# Stepwise substitution of a nanobody against a GyrI-like protein

The target was a GyrI-like small molecule binding domain-containing protein from Bacteroidaceae.

Target sequence: MEGELKINGKDMYAEYGMFLTEKSQGDYFNLSELLKPSKMKPYTSVSFREENGEKLPEKLPEPKREARDFQLYVAIVGDTPELFSAKYAAVMQLLSSGWLNMDISLTGRTYKVYYQECTAYEPLTGTEDGEVICRMKLKFREPNPEF

Starting nanobody, numbered sequentially along the chain: QVQLVESGGGSVQAGGSLRLSCAASGNTYGIRIYGWFRQAPGKEREGVAALRNVGDRTYYADSVKGRFTVSLDNAKNTVYLQMNSLKPEDTALYYCAARDGLSTRGLLDPEKYDYWGQGTQVTVSA

Co-folded model of the target and the binder:
């Protein structure tokens, strides 16, 4: 858990009990989201109604990538409801604080992103220890994807 | 696929100690829970100890509480079962098992586990 996810230099498990998770073994949702290549921007072209297709320069300019969105499954665990509530609030505050540099050991890469929304929230309550766990699907936007 | 390989079994006199190891290999991403199970001749497989590596939660069957300790070395992906004060009734084939998930319900239920080792024999003589 420690070292798997850092945001702005903070180890998210050590600080807030937050870690990357999957719904099931073999799903690879997080890996798929992180490695899916970004969409290329279309080249500028001219399309005349009287002609088939489009007109482009003889030499294409250097291709550029679109910004991309991706989603990650994460979990937050707290030993008690009070500890969970504090950790959850601190995570939400950090996510809403602006630019996030996410170091993800699964890919060995750093992602500069901003948080957009939580697209799924799943309480995993009912642990025998008074422990509180949630799983969330978080959506981020990477304006300048590396690939 | 996760592969589990147990080691450290053997014969010991009552009152002795053994340490079992379970090396996990392959794609262990998302595996959160490891369990130790045992099966004596003519008996059903029973849960002995379990560990969830999130929050370092450990669970023990009543018959082994205070005598057995489960632990995990995350760097080696290796689960240990330290067995102290062994009794002849601890004689069994010991299995390591693994699963994903975060719930602590049914941690000693063998039907909740997806991956299994081939087992290591522990024999405790009077």
């Amino acid at each position: 858990m420690e070292g798997e996810l850092k945001i702005n230099g903070k180890d998210m498990y050590a600080e807030y009990g937050m870690f990357l998770t999957e719904k099931s073994q073999g799903d690879y949702f997080n890996l798929s989201e992180l490695l899916k290549p970004s969409k290329m921007k279309p080249y500028t072209s001219v399309s005349f109604r009287e002609e088939n297709g489009e007109k482009l320069p003889e030499k294409l300019p250097e291709p550029k990538r679109e910004a991309r969105d991706f989603q990650l499954y994460v979990a937050i665990v707290g030993d008690t409801p009070e500890l969970f509530s504090a950790k959850y609030a601190a995570v939400m505050q950090l996510l809403s604080s602006g630019w996030l540099n996410m170091d993800i050991s699964l890919t060995g890469r750093t992602y500069k992103v901003y948080y957009q929304e939580c697209t799924a929230y799943e309480p995993l309550t009912g642990t025998e220890d008074g422990e509180v766990i949630c799983r969330m699907k978080l959506k981020f936007r990477e304006p300048n994807p590396e690939f | 696929q996760v592969q589990l390989v147990e080691s450290g079994g053997g014969s010991v006199q009552a009152g002795g100690s053994l340490r079992l190891s379970c090396a996990a290999s392959g794609n262990t991403y998302g595996i959160r829970i490891y369990g130790w199970f045992r099966q004596a001749p003519g008996k059903e497989r029973e849960g002995v100890a379990a560990l969830r590596n999130v929050g370092d939660r450990t669970y023990y069957a009543d018959s082994v509480k205070g005598r057995f300790t489960v632990s995990l070395d995350n760097a080696k992906n290796t689960v240990y079962l330290q067995m102290n004060s062994l009794k002849p009734e601890d004689t069994a084939l010991y299995y390591c098992a693994a699963r994903d998930g975060l719930s602590t319900r049914g941690l000693l239920d063998p039907e909740k586990y997806d991956y299994w080792g081939q087992g290591t024999q522990v024999t405790v003589s009077a």

All structures and binding outcomes described here were predicted by computer, and none was measured.

## Step 1: V54A

Our calculations indicated that V54A strongly disfavored complex formation. Val54, in CDR2, had rested against the target's Met1, Phe19 and Val77, whereas the alanine variant could not be placed reliably. Alanine was probably too small to cover this hydrophobic patch.

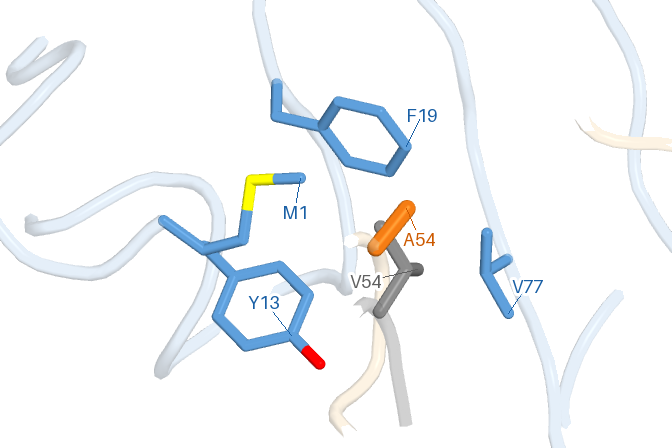
V54A near Met1, Tyr13, Phe19 and Val77, with the old side chain gray, the new one orange and target residues blue. Throughout, dashed lines are the polar contacts of just the one model drawn; some don't hold up in repeat predictions, and the text doesn't count them.

## Step 2: R57Y

For R57Y, the short version was worse predicted binding. Arg57, in CDR2, had formed salt bridges with the target's Asp79, Asp129 and Glu131, and no dependable pose emerged with tyrosine. A neutral ring presumably could not replace a positive charge among these carboxylates.

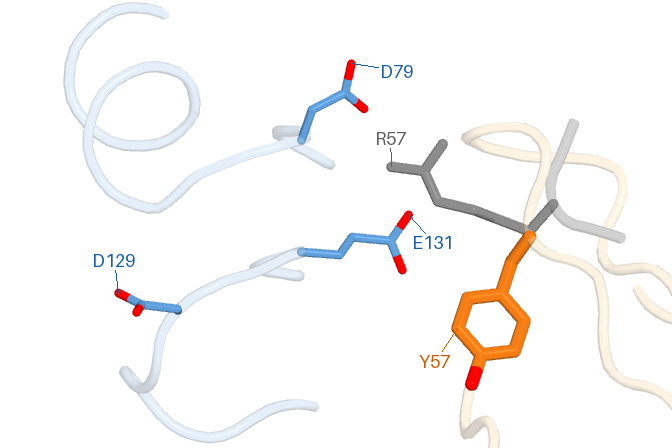
R57Y beside the target's Asp79, Asp129 and Glu131.

## Step 3: Y29F/D100A

According to the prediction, Y29F/D100A made the binder worse at holding the target. In CDR1, Tyr29 had contacted the target's Glu22 and Leu106 and hydrogen-bonded to its Asn30; phenylalanine lay against target Tyr28 instead. In CDR3, Ala100 touched target Gln25 but lacked the hydrogen bond from Asp100 to that residue's backbone. Either lost polar interaction could have been responsible.

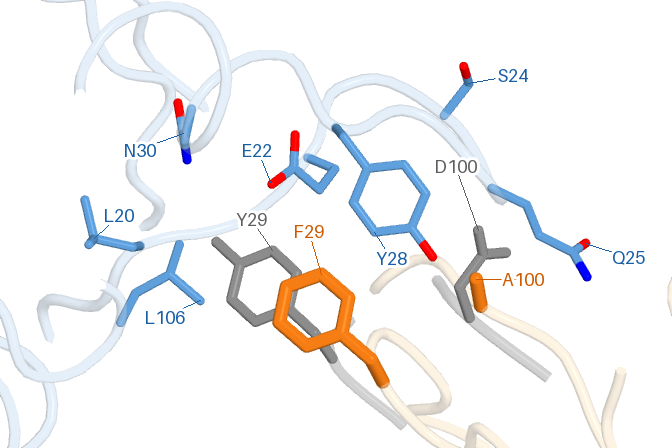
Y29F/D100A with target residues including Glu22, Gln25, Tyr28, Asn30 and Leu106.

## Step 4: Y29S

Y29S was calculated to disfavor the complex markedly, and the model found no convincing arrangement. Serine retained a hydroxyl but lacked the ring that had reached the target's Glu22 and Leu106, suggesting that a hydroxyl alone was insufficient.

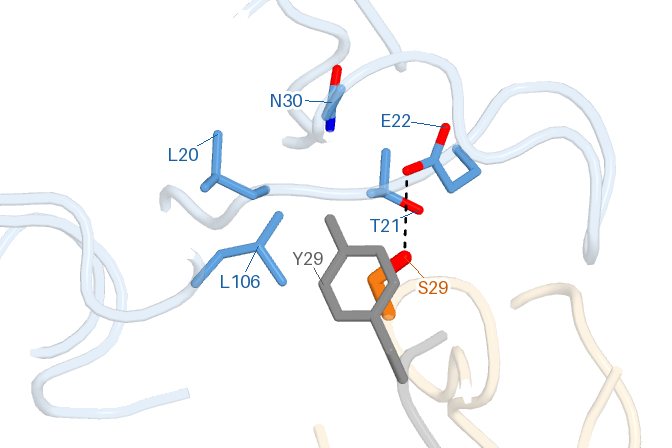
Y29S near the target's Glu22, Asn30 and Leu106.

## Step 5: V54I/Y115S

In brief, V54I/Y115S was expected to bind much worse. Isoleucine enlarged the side chain facing the target's Met1, Phe19 and Val77, while serine removed a CDR3 ring that had leaned on target Gln25. With no trustworthy pose, crowding at one site could not be distinguished from lost contact at the other.

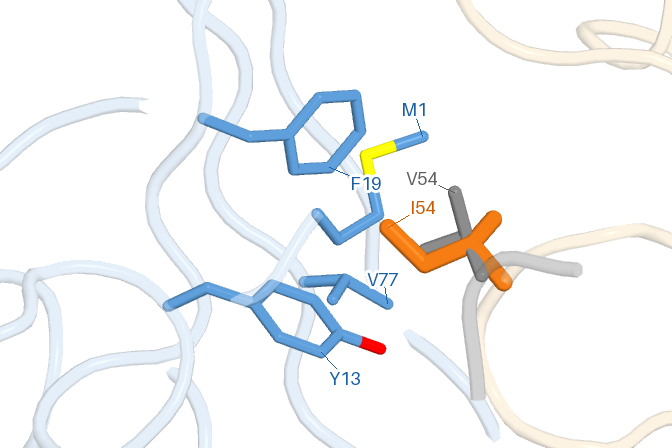
V54I among the target's Met1, Tyr13, Phe19 and Val77.

## Step 6: Y29S/Y115H

The prediction was that Y29S/Y115H left the binder far less able to hold the target. Both tyrosines had contacted the target, and the variant's position was uncertain. Y29S alone had already caused a large decline, so little could be learned about histidine facing target Gln25.

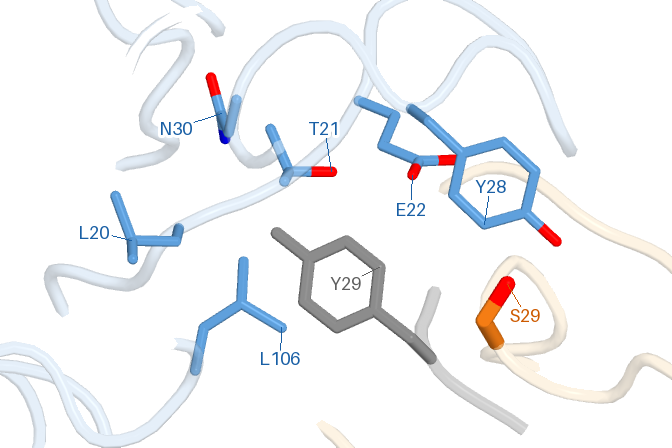
Y29S near the target's Glu22, Tyr28, Asn30 and Leu106.

## Step 7: I31F/R57Y

Our calculations indicated that I31F/R57Y weighed heavily against complex formation. Ile31, in CDR1, had only grazed target Gln25, and the charge of Arg57 was again removed. The decline exceeded that for R57Y alone, hinting that a rigid ring at position 31 added a penalty, although neither variant gave a reliable structure.

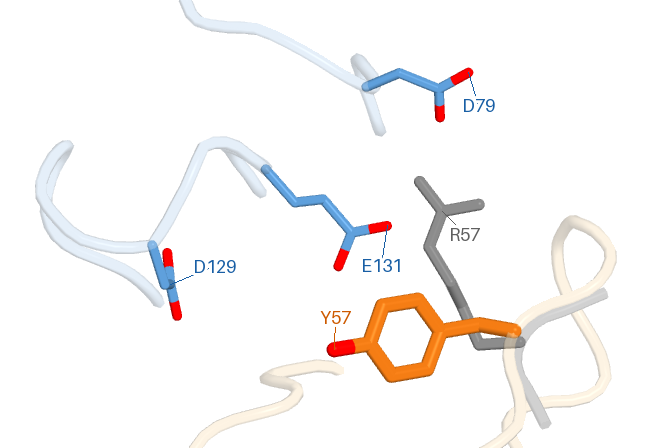
R57Y facing the target's Asp79, Asp129 and Glu131.

## Step 8: V54M/G55F

For V54M/G55F, the predicted result was much weaker binding, with no credible pose. Val54 had covered the hydrophobic patch, and the backbone of Gly55 had hydrogen-bonded to target Tyr13. Larger side chains may have crowded this part of CDR2, but their effects were not separated.

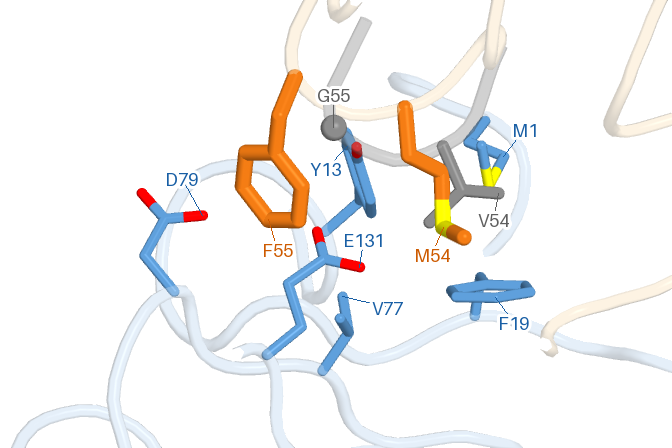
V54M/G55F with target residues including Met1, Tyr13, Phe19 and Val77.

## Step 9: R32L

According to the prediction, R32L loosened the binder's hold on the target. Arg32, in CDR1, had lain along the target's Met1 and Phe19 and hydrogen-bonded to the backbone of its Leu20. Leucine, which cannot make that bond, met target Gln25 in a shifted pose.

The binder's Ile31 gained contact with Phe19 and its Asn27 exchanged a bond to target Tyr28 for one to the backbone of target Asp27. However, Leu102 left Phe19 and Arg57 lost its salt bridge to Asp79. Arg32 thus appeared to help position the other loops.

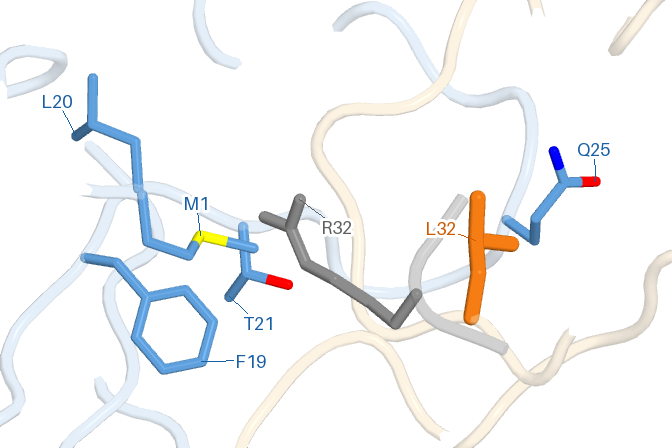
R32L near the target's Met1, Phe19, Leu20 and Gln25.

## Step 10: I31M

Our calculations indicated that I31M strongly favored complex formation. Methionine settled against target Gln25, which isoleucine had scarcely reached. The binder's Asn27 gained a hydrogen bond to the backbone of target Gly26, and the backbone of Tyr29 bonded to Gln25 and Gly26, although Val54 lost contact with target Val77. A flexible, unbranched side chain probably let CDR1 fit this target loop more closely. The variant became the parent sequence.

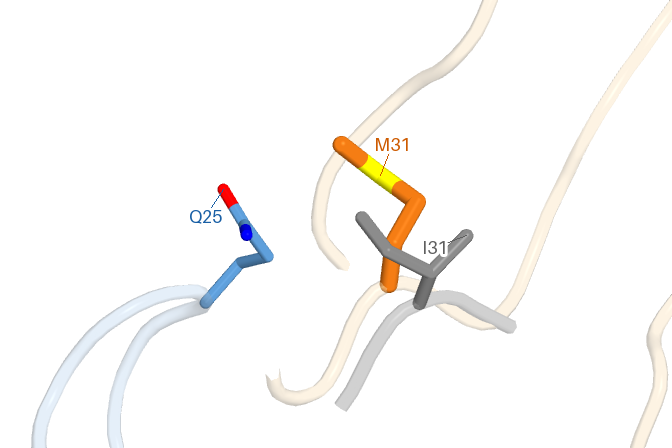
I31M beside the target's Gln25.

## Step 11: G30N

The short version for G30N was better predicted binding. Gly30, in CDR1, had made only marginal contact with target Gln25, whereas asparagine rested against target Glu22. Its small amide plausibly suited this polar loop by adding contact without adding charge. G30N was carried forward with I31M.

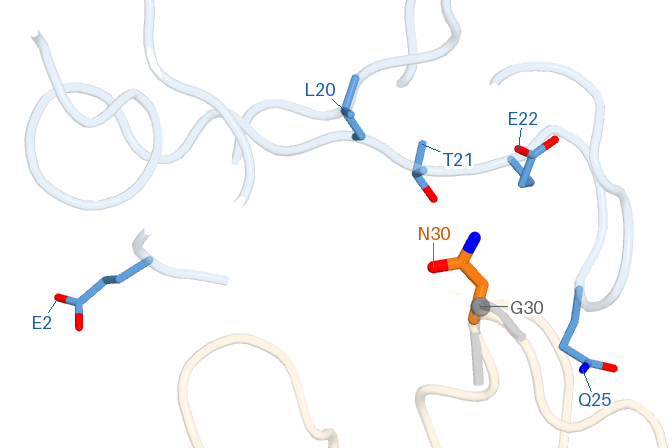
G30N near the target's Thr21, Glu22 and Gln25.

## Step 12: Y29R/R52Y

Y29R/R52Y was predicted to make the binder much worse at holding the target. In the parent sequence, Tyr29 contacted the target's Glu22, Asp27, Tyr28 and Leu106, while Arg52, in CDR2, formed a salt bridge with target Glu131. The variant could not be positioned with confidence, and losing either the ring or the salt bridge might explain the decline.

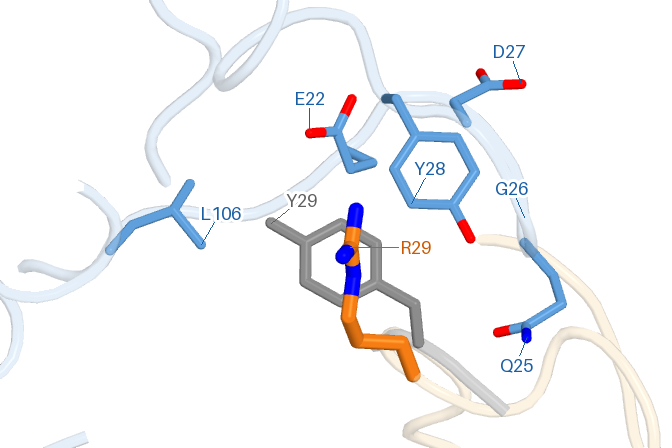
Y29R with target residues including Glu22, Asp27, Tyr28 and Leu106.

## Step 13: S103D/L107I

By our calculations, S103D/L107I favored complex formation. In CDR3, Ser103 had only brushed the target's Leu124, Thr125 and Ile133, whereas aspartate sat against Thr125. Neither leucine nor isoleucine at position 107 touched the target consistently. The new contact offered a possible explanation, but an indirect effect of Ile107 could not be excluded. Both substitutions entered the parent sequence.

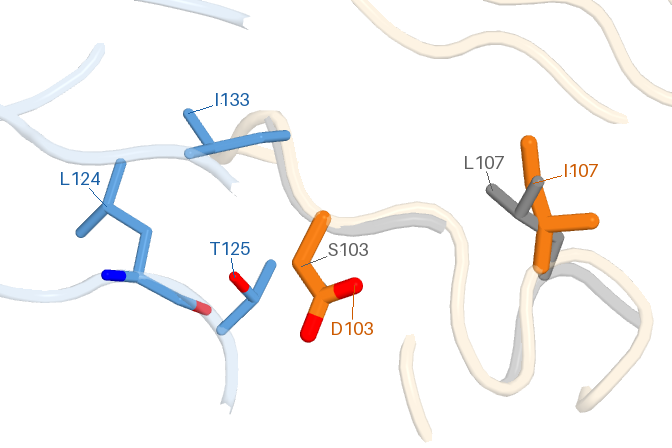
S103D/L107I with the target's Leu124, Thr125 and Ile133.

## Step 14: D103H

In short, D103H was predicted to weaken binding. Histidine gave up the steady contact with target Thr125 and, like the original serine, only skimmed the surface. New contacts from the binder's Asn27 to target Tyr28 and from Arg32 to the backbone of target Leu20 did not compensate. With Ile107 unchanged, this supported a contribution from Asp103 itself.

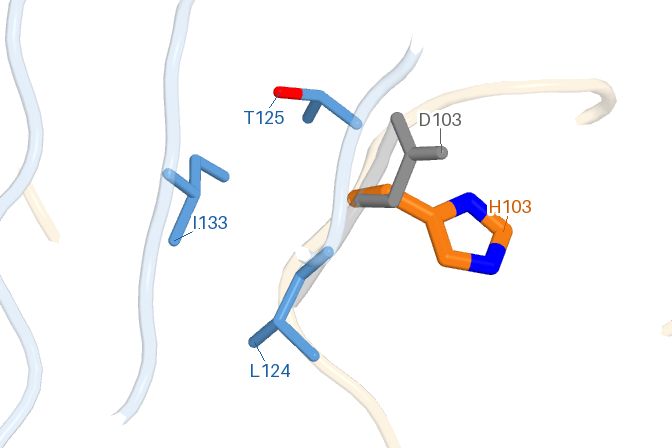
D103H near the target's Leu124, Thr125 and Ile133.

## Step 15: G55S/Y115D

According to the prediction, G55S/Y115D greatly weakened the binder's hold. Ser55 hydrogen-bonded to target Glu131, replacing the glycine backbone's bond to target Tyr13, and Asp115 lost the tyrosine's slight contact with target Gln25. The pose moved, and Tyr29 lost its backbone bonds to the target's Gln25 and Gly26 and its contact with Asp27. That disruption may explain the decline, but it could not be assigned to either substitution.

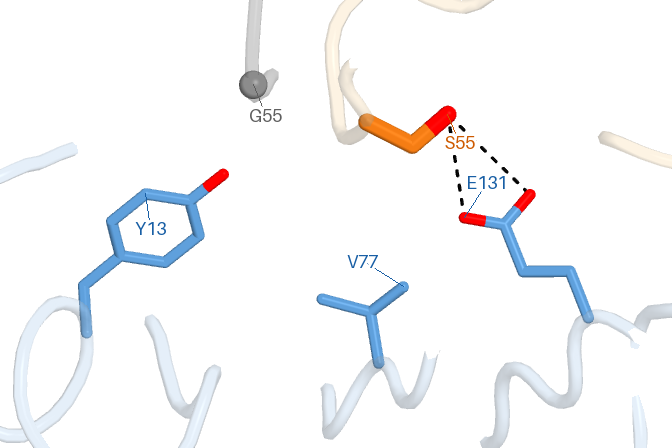
G55S near the target's Tyr13, Val77 and Glu131.

## Step 16: R57S

Our calculations indicated that R57S strongly disfavored the complex. A hydrogen bond from serine to target Glu131 replaced the salt bridges to Asp79 and Glu131. The binder's Tyr29 gained interactions with target Glu22 and Leu106, and Arg32 with target Leu20, but Asn27 lost its hold on target Gly26 and Tyr29 its backbone bond to Gln25. Together with R57Y, this suggested that the acidic patch needed a positive partner.

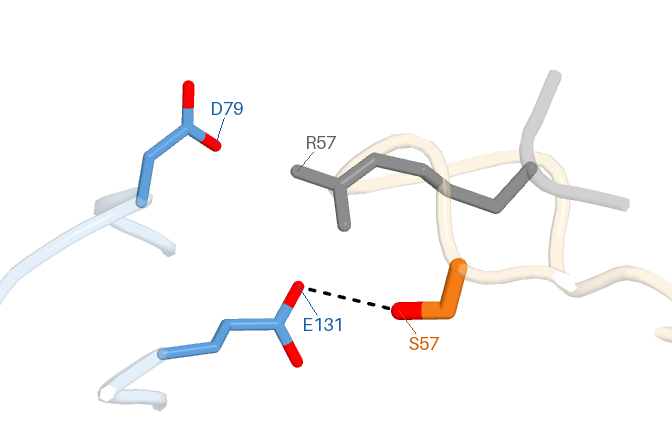
R57S beside the target's Asp79 and Glu131.

## Step 17: T28S

For T28S, the computed outcome was much worse binding. Thr28, in CDR1, had only lightly touched target Gln25, and serine made no consistent contact, a difference too small to explain the result directly. The adjacent Asn27, however, lost its hydrogen bonds to the target's Gln25 and Gly26, despite gains from Tyr29 to target Asn30 and Leu106 and a salt bridge from Arg32 to target Glu4. Threonine's branched side chain may have helped maintain the shape of CDR1.

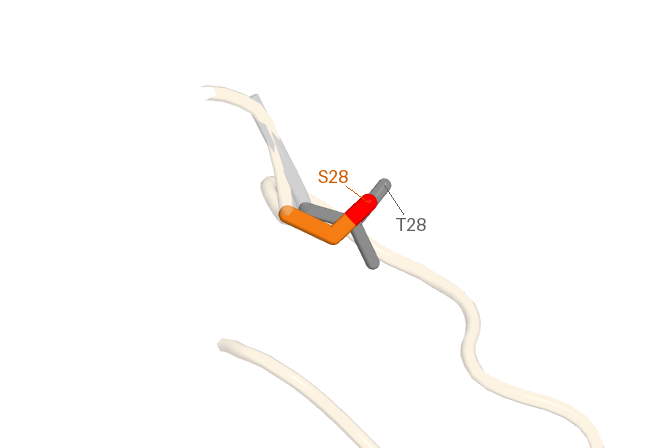
T28S, with the old binder laid onto the new pose and no target residue close enough to be drawn.

## The resulting design

The best design, reached in step 13, carried G30N/I31M/S103D/L107I. It was predicted to bind far better than the starting nanobody, and its interface was modelled with confidence.

Final sequence: QVQLVESGGGSVQAGGSLRLSCAASGNTYNMRIYGWFRQAPGKEREGVAALRNVGDRTYYADSVKGRFTVSLDNAKNTVYLQMNSLKPEDTALYYCAARDGLDTRGILDPEKYDYWGQGTQVTVSA

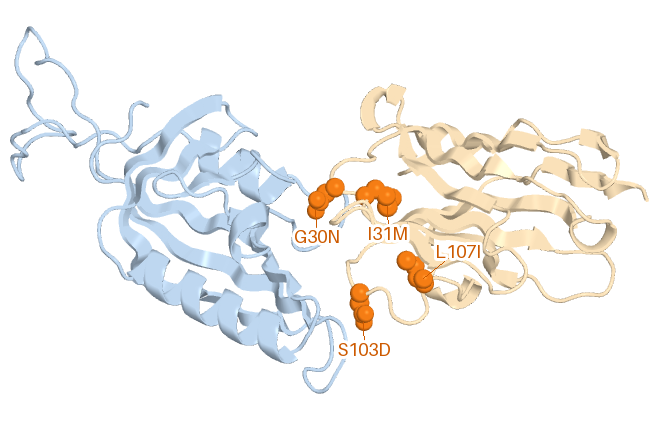
The final complex, with the target pale blue, the binder pale orange and side chains that differ from the start shown as orange spheres.

## What the predictions favored

Along the target loop from Thr21 to Asp27, the predictions favored a closely fitted CDR1. Asn27 and the backbone of Tyr29 hydrogen-bonded to Gln25 and Gly26, with Thr28 apparently supporting them. Position 29 favored tyrosine, position 30 a small amide that finally bonded to target Thr21, and position 31 a flexible methionine against Gln25. Asp100 bound the backbone of that same glutamine.

At the target's Met1, Tyr13 and Phe19, the preferred arrangement was a compact hydrophobic Val54 beside Gly55, with the long Arg32 reaching Met1. The target's Asp79 and Glu131 favored positive charge, supplied by Arg57 and, at Glu131, by Arg52. In CDR3, hydrophobic Leu102 covered the target's Phe19, Leu124 and Ile133, and aspartate was preferred at position 103 beside target Thr125.

The predictions argued against neutralizing Arg57, shrinking Tyr29 or Val54, and making R32L, D103H or even the conservative T28S. Enlarging Val54 and replacing Arg52, Gly55, Asp100 or Tyr115 also fared poorly, but these were tested only in combination, so their individual costs remained uncertain.